# Reading a nanobody's interface with acylphosphatase

The target is acylphosphatase: MIRQRVIVHGRVQAVGFRFSARVEAQRLGVSGWIKNRSDGAVEAEIEGEAAAVDAMLSWLDEGPPGADVTSMSTADLAPTGERGFRVVS

The starting nanobody, numbered sequentially along its chain: EVQLVESGGGLVQPGGSLTLSCAASGFFVSSRPMAWYRQAPGKKRELVAGILRFGGTEYMDSVKGRFTISRDNAKNSVYLQMNSLRAEDTAVYYCATSNRFFFRGLGRDPDALWGQGTLVTVSS

All structures and changes in binding described here are computed predictions, unconfirmed by measurement.

## The CDR2 and CDR3 loops

Would you expect threonine in place of Arg53, in CDR2, to help this binder engage the target? No, it should hinder engagement. Arginine hydrogen-bonds to the target's Thr74, whereas the variant has no reliable modelled pose, leaving the cause uncertain. The starting sequence remains the working design.

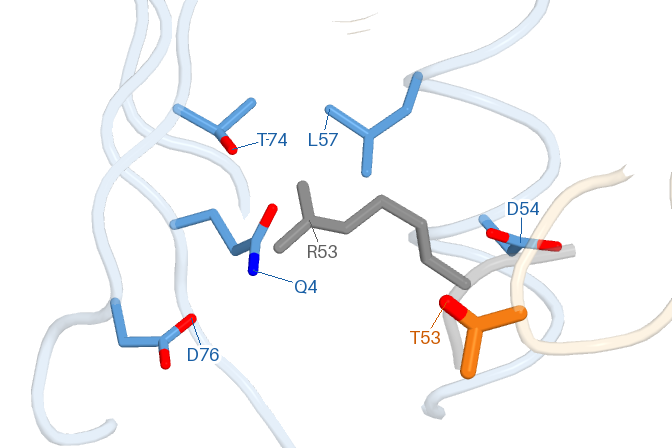
Threonine (orange) in place of Arg53 (gray), with target residues including Asp54 and Thr74 in blue. Each close-up shows one of several predicted models, with close polar atoms joined by dashes; some don't hold up in repeat predictions, and the text doesn't count them.

Would glutamate in place of the binder's Leu52 be expected to raise or lower binding? Lower it, most likely. Leucine rests against Asp54 on a target helix, and the variant cannot be placed with confidence. Bringing one acidic side chain beside another plausibly causes repulsion.

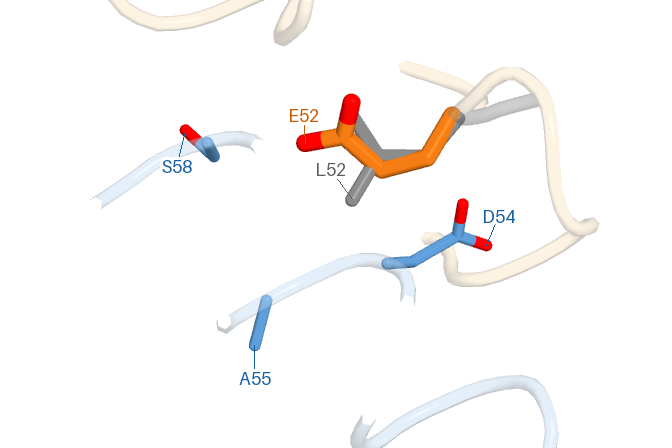
Glutamate in place of Leu52, overlaid on the earlier pose, with target Asp54, Ala55 and Ser58.

Does the binder bind better with serine in place of Phe101, in CDR3? No, predicted binding is about the same. Phenylalanine lies against target Leu57, Asp61, Met72 and Thr74, while serine only grazes Thr70, Ser71 and Met72 in a shifted pose. The binder's Arg100 loses its salt bridge to target Asp61, but its Arg53 gains one to target Asp76 and its Phe102 reaches target Leu57. These exchanges may cancel out. The mutation is not kept.

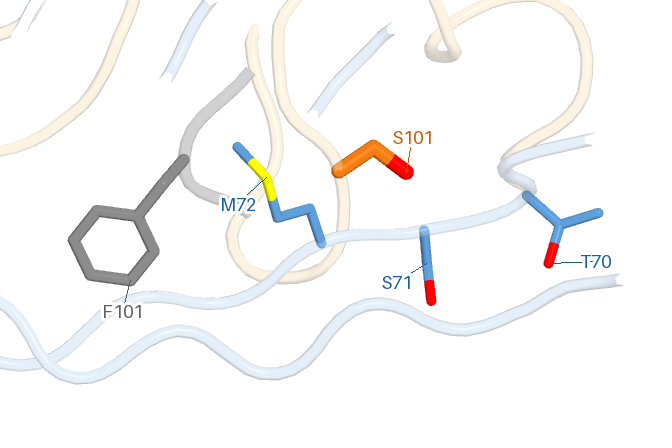
Serine in place of Phe101, with the old binder overlaid on the new pose beside target Thr70, Ser71 and Met72.

Could threonine in place of Phe54 cost the binder some of its grip? Yes, the predicted grip loosens. This CDR2 ring spans target Ile2 and Gln4 on a strand and Ala50, Asp54 and Leu57 on the helix. The variant finds no convincing pose, perhaps because threonine is too short to cover that partly hydrophobic patch.

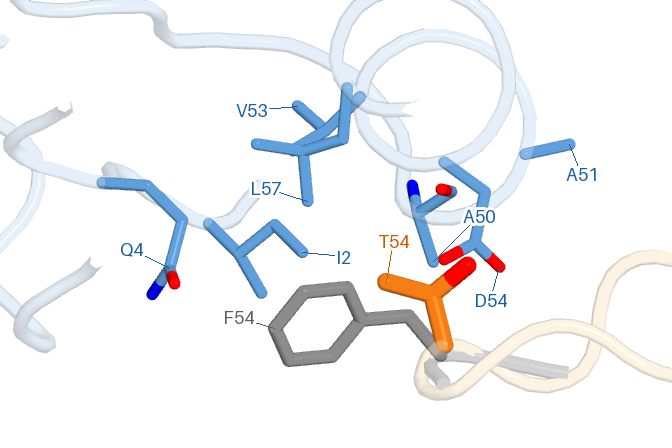
Threonine in place of Phe54, overlaid on the earlier pose, with target Ile2, Gln4, Asp54 and Leu57.

Would you expect serine in place of the binder's Phe102 to help engagement? Yes, it should help. Phenylalanine sits against the target's charged Asp61, whereas serine settles against target Ser58. A small hydroxyl group probably suits this polar stretch of helix better than a hydrophobic ring. This variant becomes the working design.

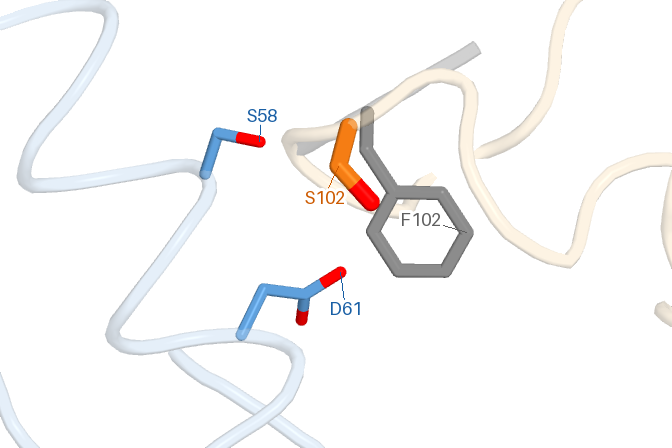
Serine in place of Phe102, with target Ser58 and Asp61.

Relative to the working design, would proline in place of Arg53 raise or lower binding? Lower it, the prediction says. Arginine hydrogen-bonds to target Thr74 and, through its backbone, to target Asp54. Proline merely brushes Asp54, and the binder's Ser102 leaves target Ser58. Proline lacks an amide hydrogen and restricts the backbone, either of which could disturb this loop.

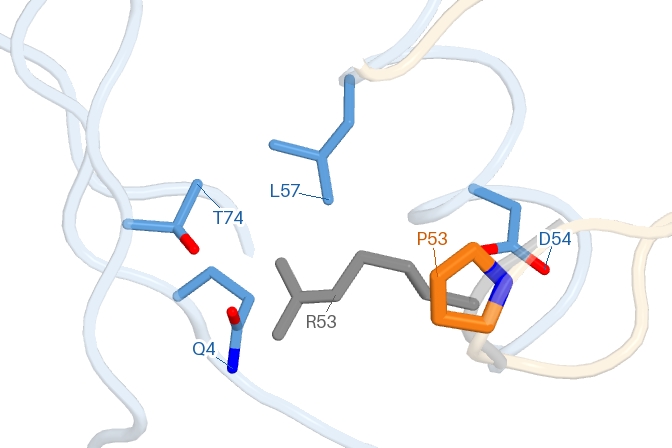
Proline in place of Arg53, with target Gln4, Asp54, Leu57 and Thr74.

Does the binder bind better with lysine in place of Phe101? No, it is predicted to bind far worse. No dependable pose replaces the one in which the ring covers target Leu57 and Met72. A charged tip is probably costly to bury against those nonpolar side chains.

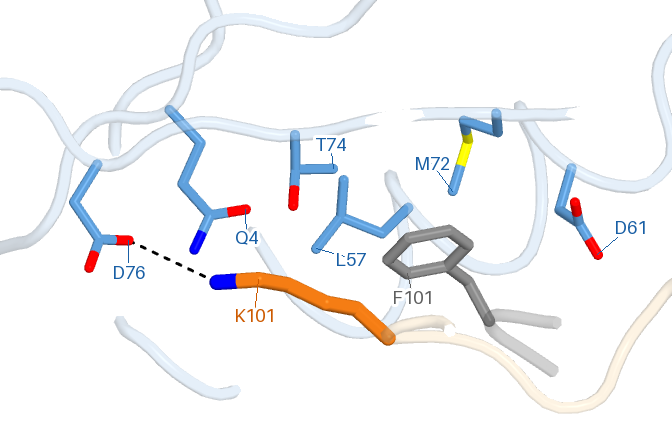
Lysine in place of Phe101, with target Leu57, Asp61, Met72 and Thr74.

Could leucine in place of Arg53 cost the binder some grip? No, the modelled grip tightens. Leucine gives up the hydrogen bond to target Thr74 but keeps the backbone bond to target Asp54. The binder's Ser102 gains hydrogen bonds to target Asp61 and Glu62, its Phe54 trades target Ala50 for Val53, and its Phe101 loses touch with target Leu57. The Thr74 bond thus appears dispensable, and leucine may allow a loop shape that threonine and proline disfavor. The mutation is carried forward.

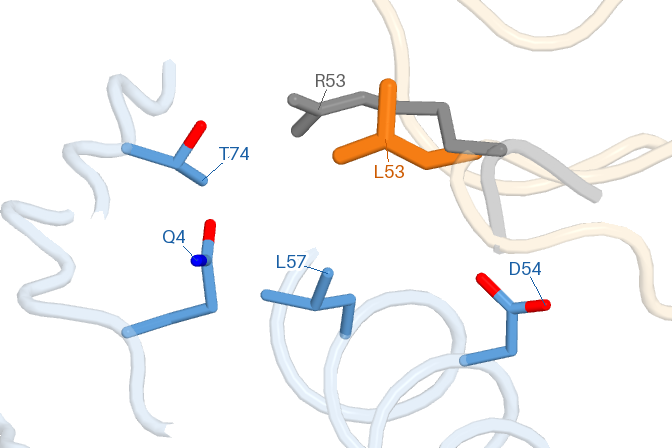
Leucine in place of Arg53, with target Gln4, Asp54, Leu57 and Thr74.

## Around the target's Asp54 and Asp61

Would you expect alanine in place of the binder's Phe54 to help engagement? No, it should hinder it severely. Alanine keeps the backbone bond to target Asp54 and touches Ala50, but loses target Ile2, Gln4, Val53 and Leu57. The ring's broad coverage therefore seems to matter greatly.

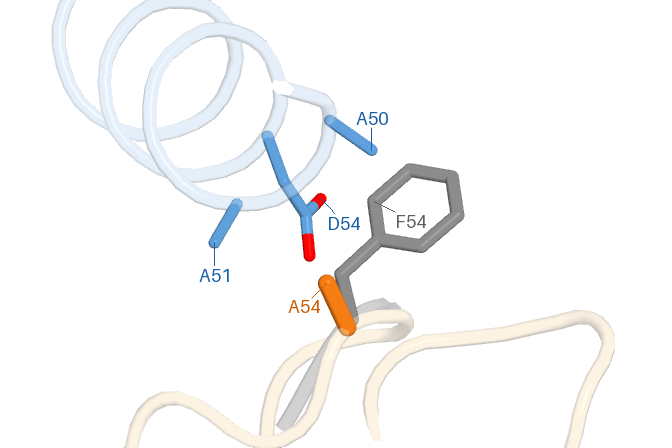
Alanine in place of Phe54, with the old binder overlaid on the new pose beside target Ala50, Ala51 and Asp54.

Would histidine in place of Arg100, in CDR3, be expected to raise or lower binding? Lower it sharply, most likely. Arginine lies against target Asp61, forms a salt bridge with it and hydrogen-bonds to its backbone. Histidine, shorter and mostly neutral, manages only hydrogen bonding. The binder's Ser102 also loses its bonds to target Asp61 and Glu62, and its Arg104 parts from that glutamate.

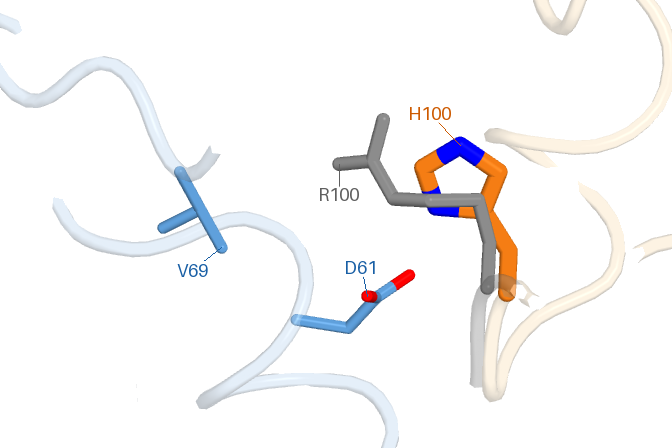
Histidine in place of Arg100, with target Asp61 and Val69.

Now that it carries Leu53, does the binder bind better with lysine in place of Phe101? No, the prediction is again far worse. Here the ring contacts target Asp61, Met72 and Thr74, and the variant has no trustworthy pose. The nearby aspartate apparently cannot make a positive charge worthwhile.

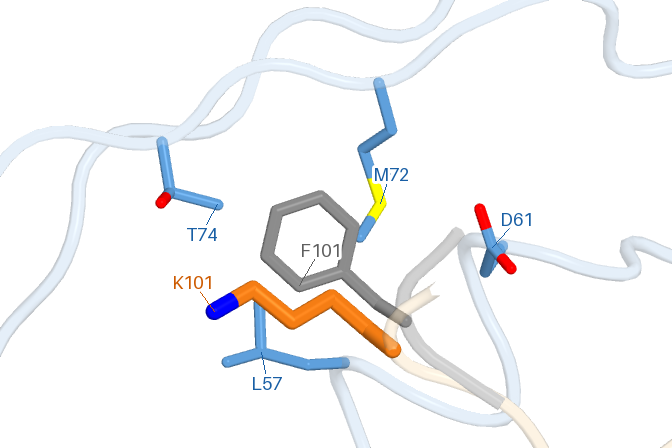
Lysine in place of Phe101, with target Leu57, Asp61, Met72 and Thr74.

Could lysine in place of Gly55 cost the binder some grip? Yes, the computed grip loosens greatly. The backbone bond to target Asp54 survives, while the binder's Ser102 loses its bond to target Glu62 and its Phe54 regains target Ala50. These small changes do not explain so large a drop. CDR2 may need a backbone conformation that glycine adopts more easily.

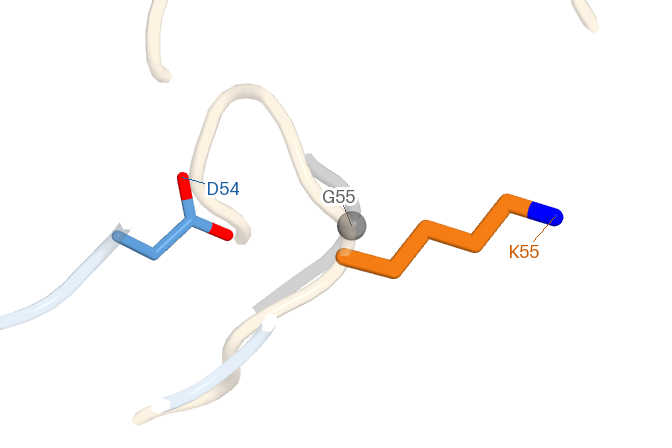
Lysine in place of Gly55, with target Asp54.

Would you expect glycine in place of the binder's Arg100 to help engagement? No, it should be a major hindrance. Glycine has no side chain to pair with target Asp61, and the variant cannot be positioned reliably, suggesting that arginine anchors CDR3.

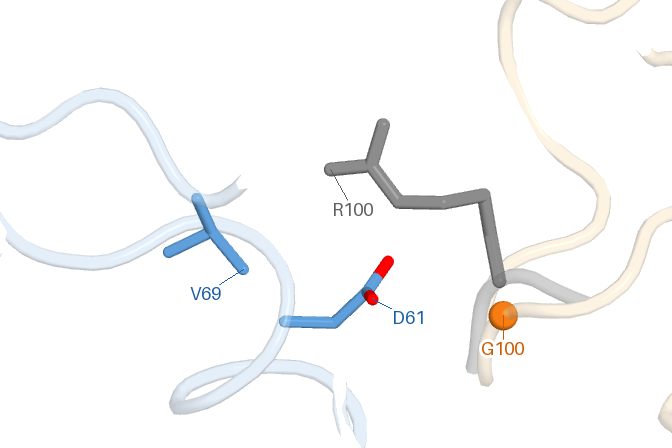
Glycine in place of Arg100, overlaid on the earlier pose, with target Asp61 and Val69.

Relative to the working design, would lysine in place of Arg100 raise or lower binding? Predicted binding falls steeply. Lysine keeps the positive charge yet scarcely reaches target Asp61, and the binder's Ser102 and Arg104 lose the same contacts as with histidine. Charge alone seems insufficient: arginine's flat guanidinium group can donate hydrogen bonds across a wider span.

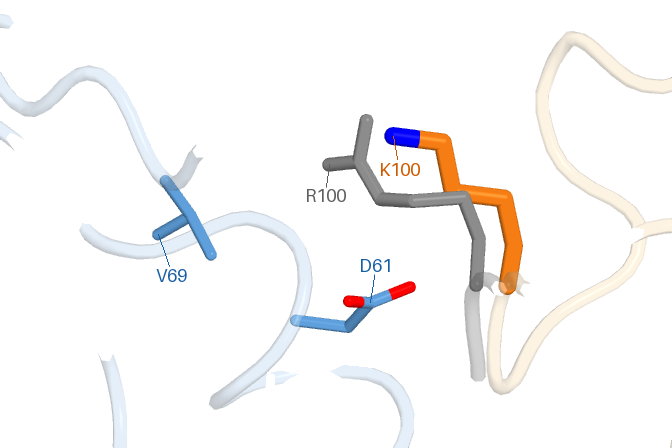
Lysine in place of Arg100, with target Asp61 and Val69.

Does the binder bind better with threonine in place of Gly56, in CDR2? Yes, it is predicted to. Glycine offers target Asp54 only a backbone hydrogen bond. Threonine keeps that bond and adds side-chain hydrogen bonding and packing, which probably explains the gain. The binder's Phe54 and Phe101 also recover target Ala50 and Leu57, respectively. This mutation joins the working design.

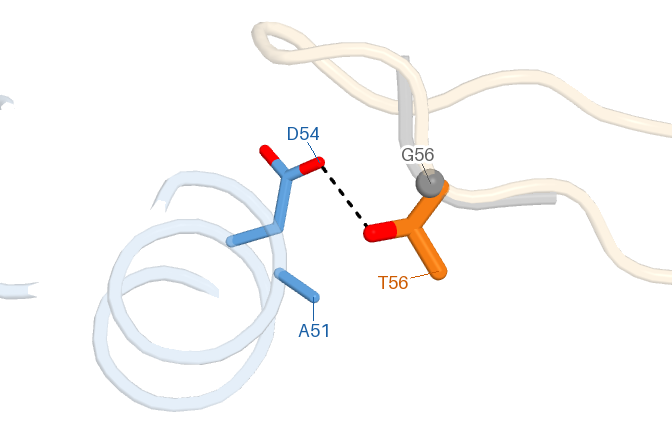
Threonine in place of Gly56, with target Ala51 and Asp54.

## The target's helix and neighboring strands

Could glutamate in place of Phe101 cost the binder some grip? Yes, a great deal of it, by prediction. The binder adopts a different pose, with glutamate only skimming target Asp76. A negative charge is probably unwelcome at the ring's former site, between the target's nonpolar Leu57 and Met72 and acidic Asp61.

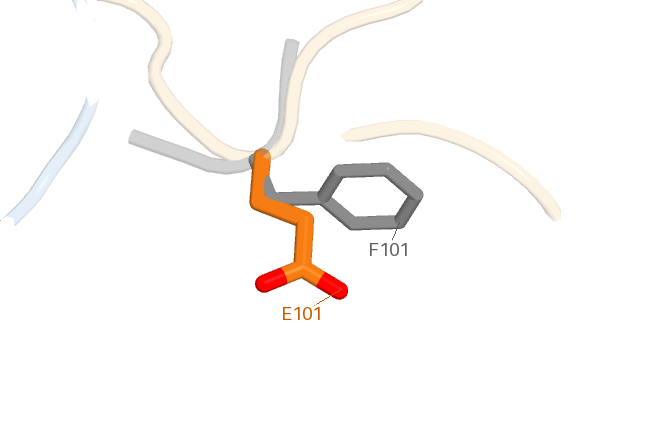
Glutamate in place of Phe101, with the old binder overlaid on the new pose.

Would you expect asparagine in place of the binder's Phe101 to help engagement? No, it should hinder it. Asparagine keeps the backbone bonds to target Ser58 and Asp61, touches Leu57 and hydrogen-bonds to Asp54, but misses Met72 and Thr74 on the strand. The binder's Leu52 and Leu53 also lose their contacts with target Asp54. The new bond apparently cannot repay these losses.

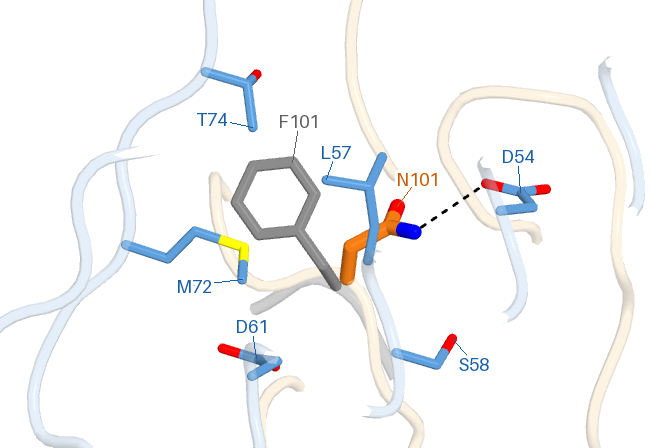
Asparagine in place of Phe101, with target Asp54, Leu57, Asp61 and Met72.

Would isoleucine in place of the binder's Phe54 be expected to raise or lower binding? Lower it, most likely. Isoleucine retains target Ile2, Gln4, Ala50 and Asp54 but loses Val53 and Leu57. Hydrophobic character seems insufficient without the ring's reach.

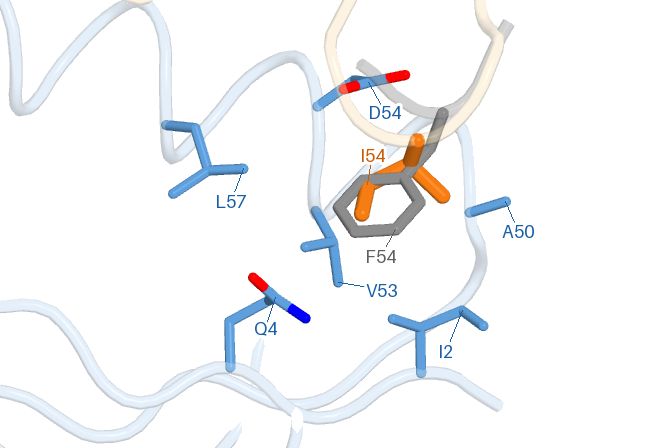
Isoleucine in place of Phe54, with target Ile2, Gln4, Val53 and Leu57.

Does the binder bind better with tyrosine in place of Arg100? No, modelled binding is worse. Tyrosine leans on target Asp61 without the salt bridge or hydrogen bond, and the binder's Phe101 no longer packs against target Leu57 and Asp61. Bulk appears to replace only part of what arginine supplies.

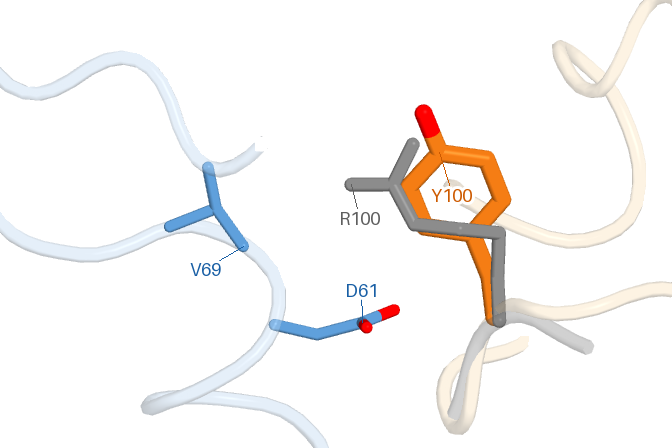
Tyrosine in place of Arg100, with target Asp61 and Val69.

## The whole interface

The best design has leucine in place of Arg53, threonine in place of Gly56 and serine in place of Phe102, and is predicted to bind far better than the start.

Its sequence is: EVQLVESGGGLVQPGGSLTLSCAASGFFVSSRPMAWYRQAPGKKRELVAGILLFGTTEYMDSVKGRFTISRDNAKNSVYLQMNSLRAEDTAVYYCATSNRFSFRGLGRDPDALWGQGTLVTVSS

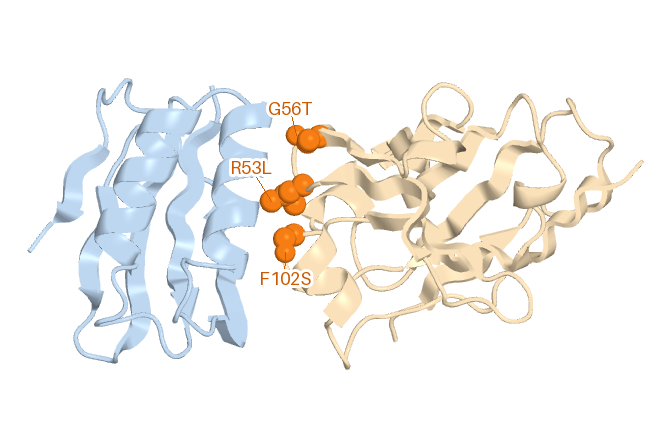
The final complex, with the target pale blue, the binder pale orange and the side chains that differ from the start as orange spheres.

The predictions favor a binder that holds the target helix at both Asp54 and Asp61. Around the first, CDR2 supplies backbone hydrogen bonds and does best with leucines at 52 and 53, glycine at 55 and threonine's hydroxyl at 56. Around the second, CDR3 does best with arginine at 100 and a small polar serine at 102, while its Arg104 pairs with target Glu62. Phenylalanines at binder positions 54 and 101 bridge the helix and neighboring strands.

In the binder, the predictions argue against glutamate at 52, threonine or proline at 53, smaller side chains at 54, lysine at 55 and every tested replacement for Arg100. At 101 they disfavor asparagine and especially charged residues, while serine only breaks even, in a shifted pose.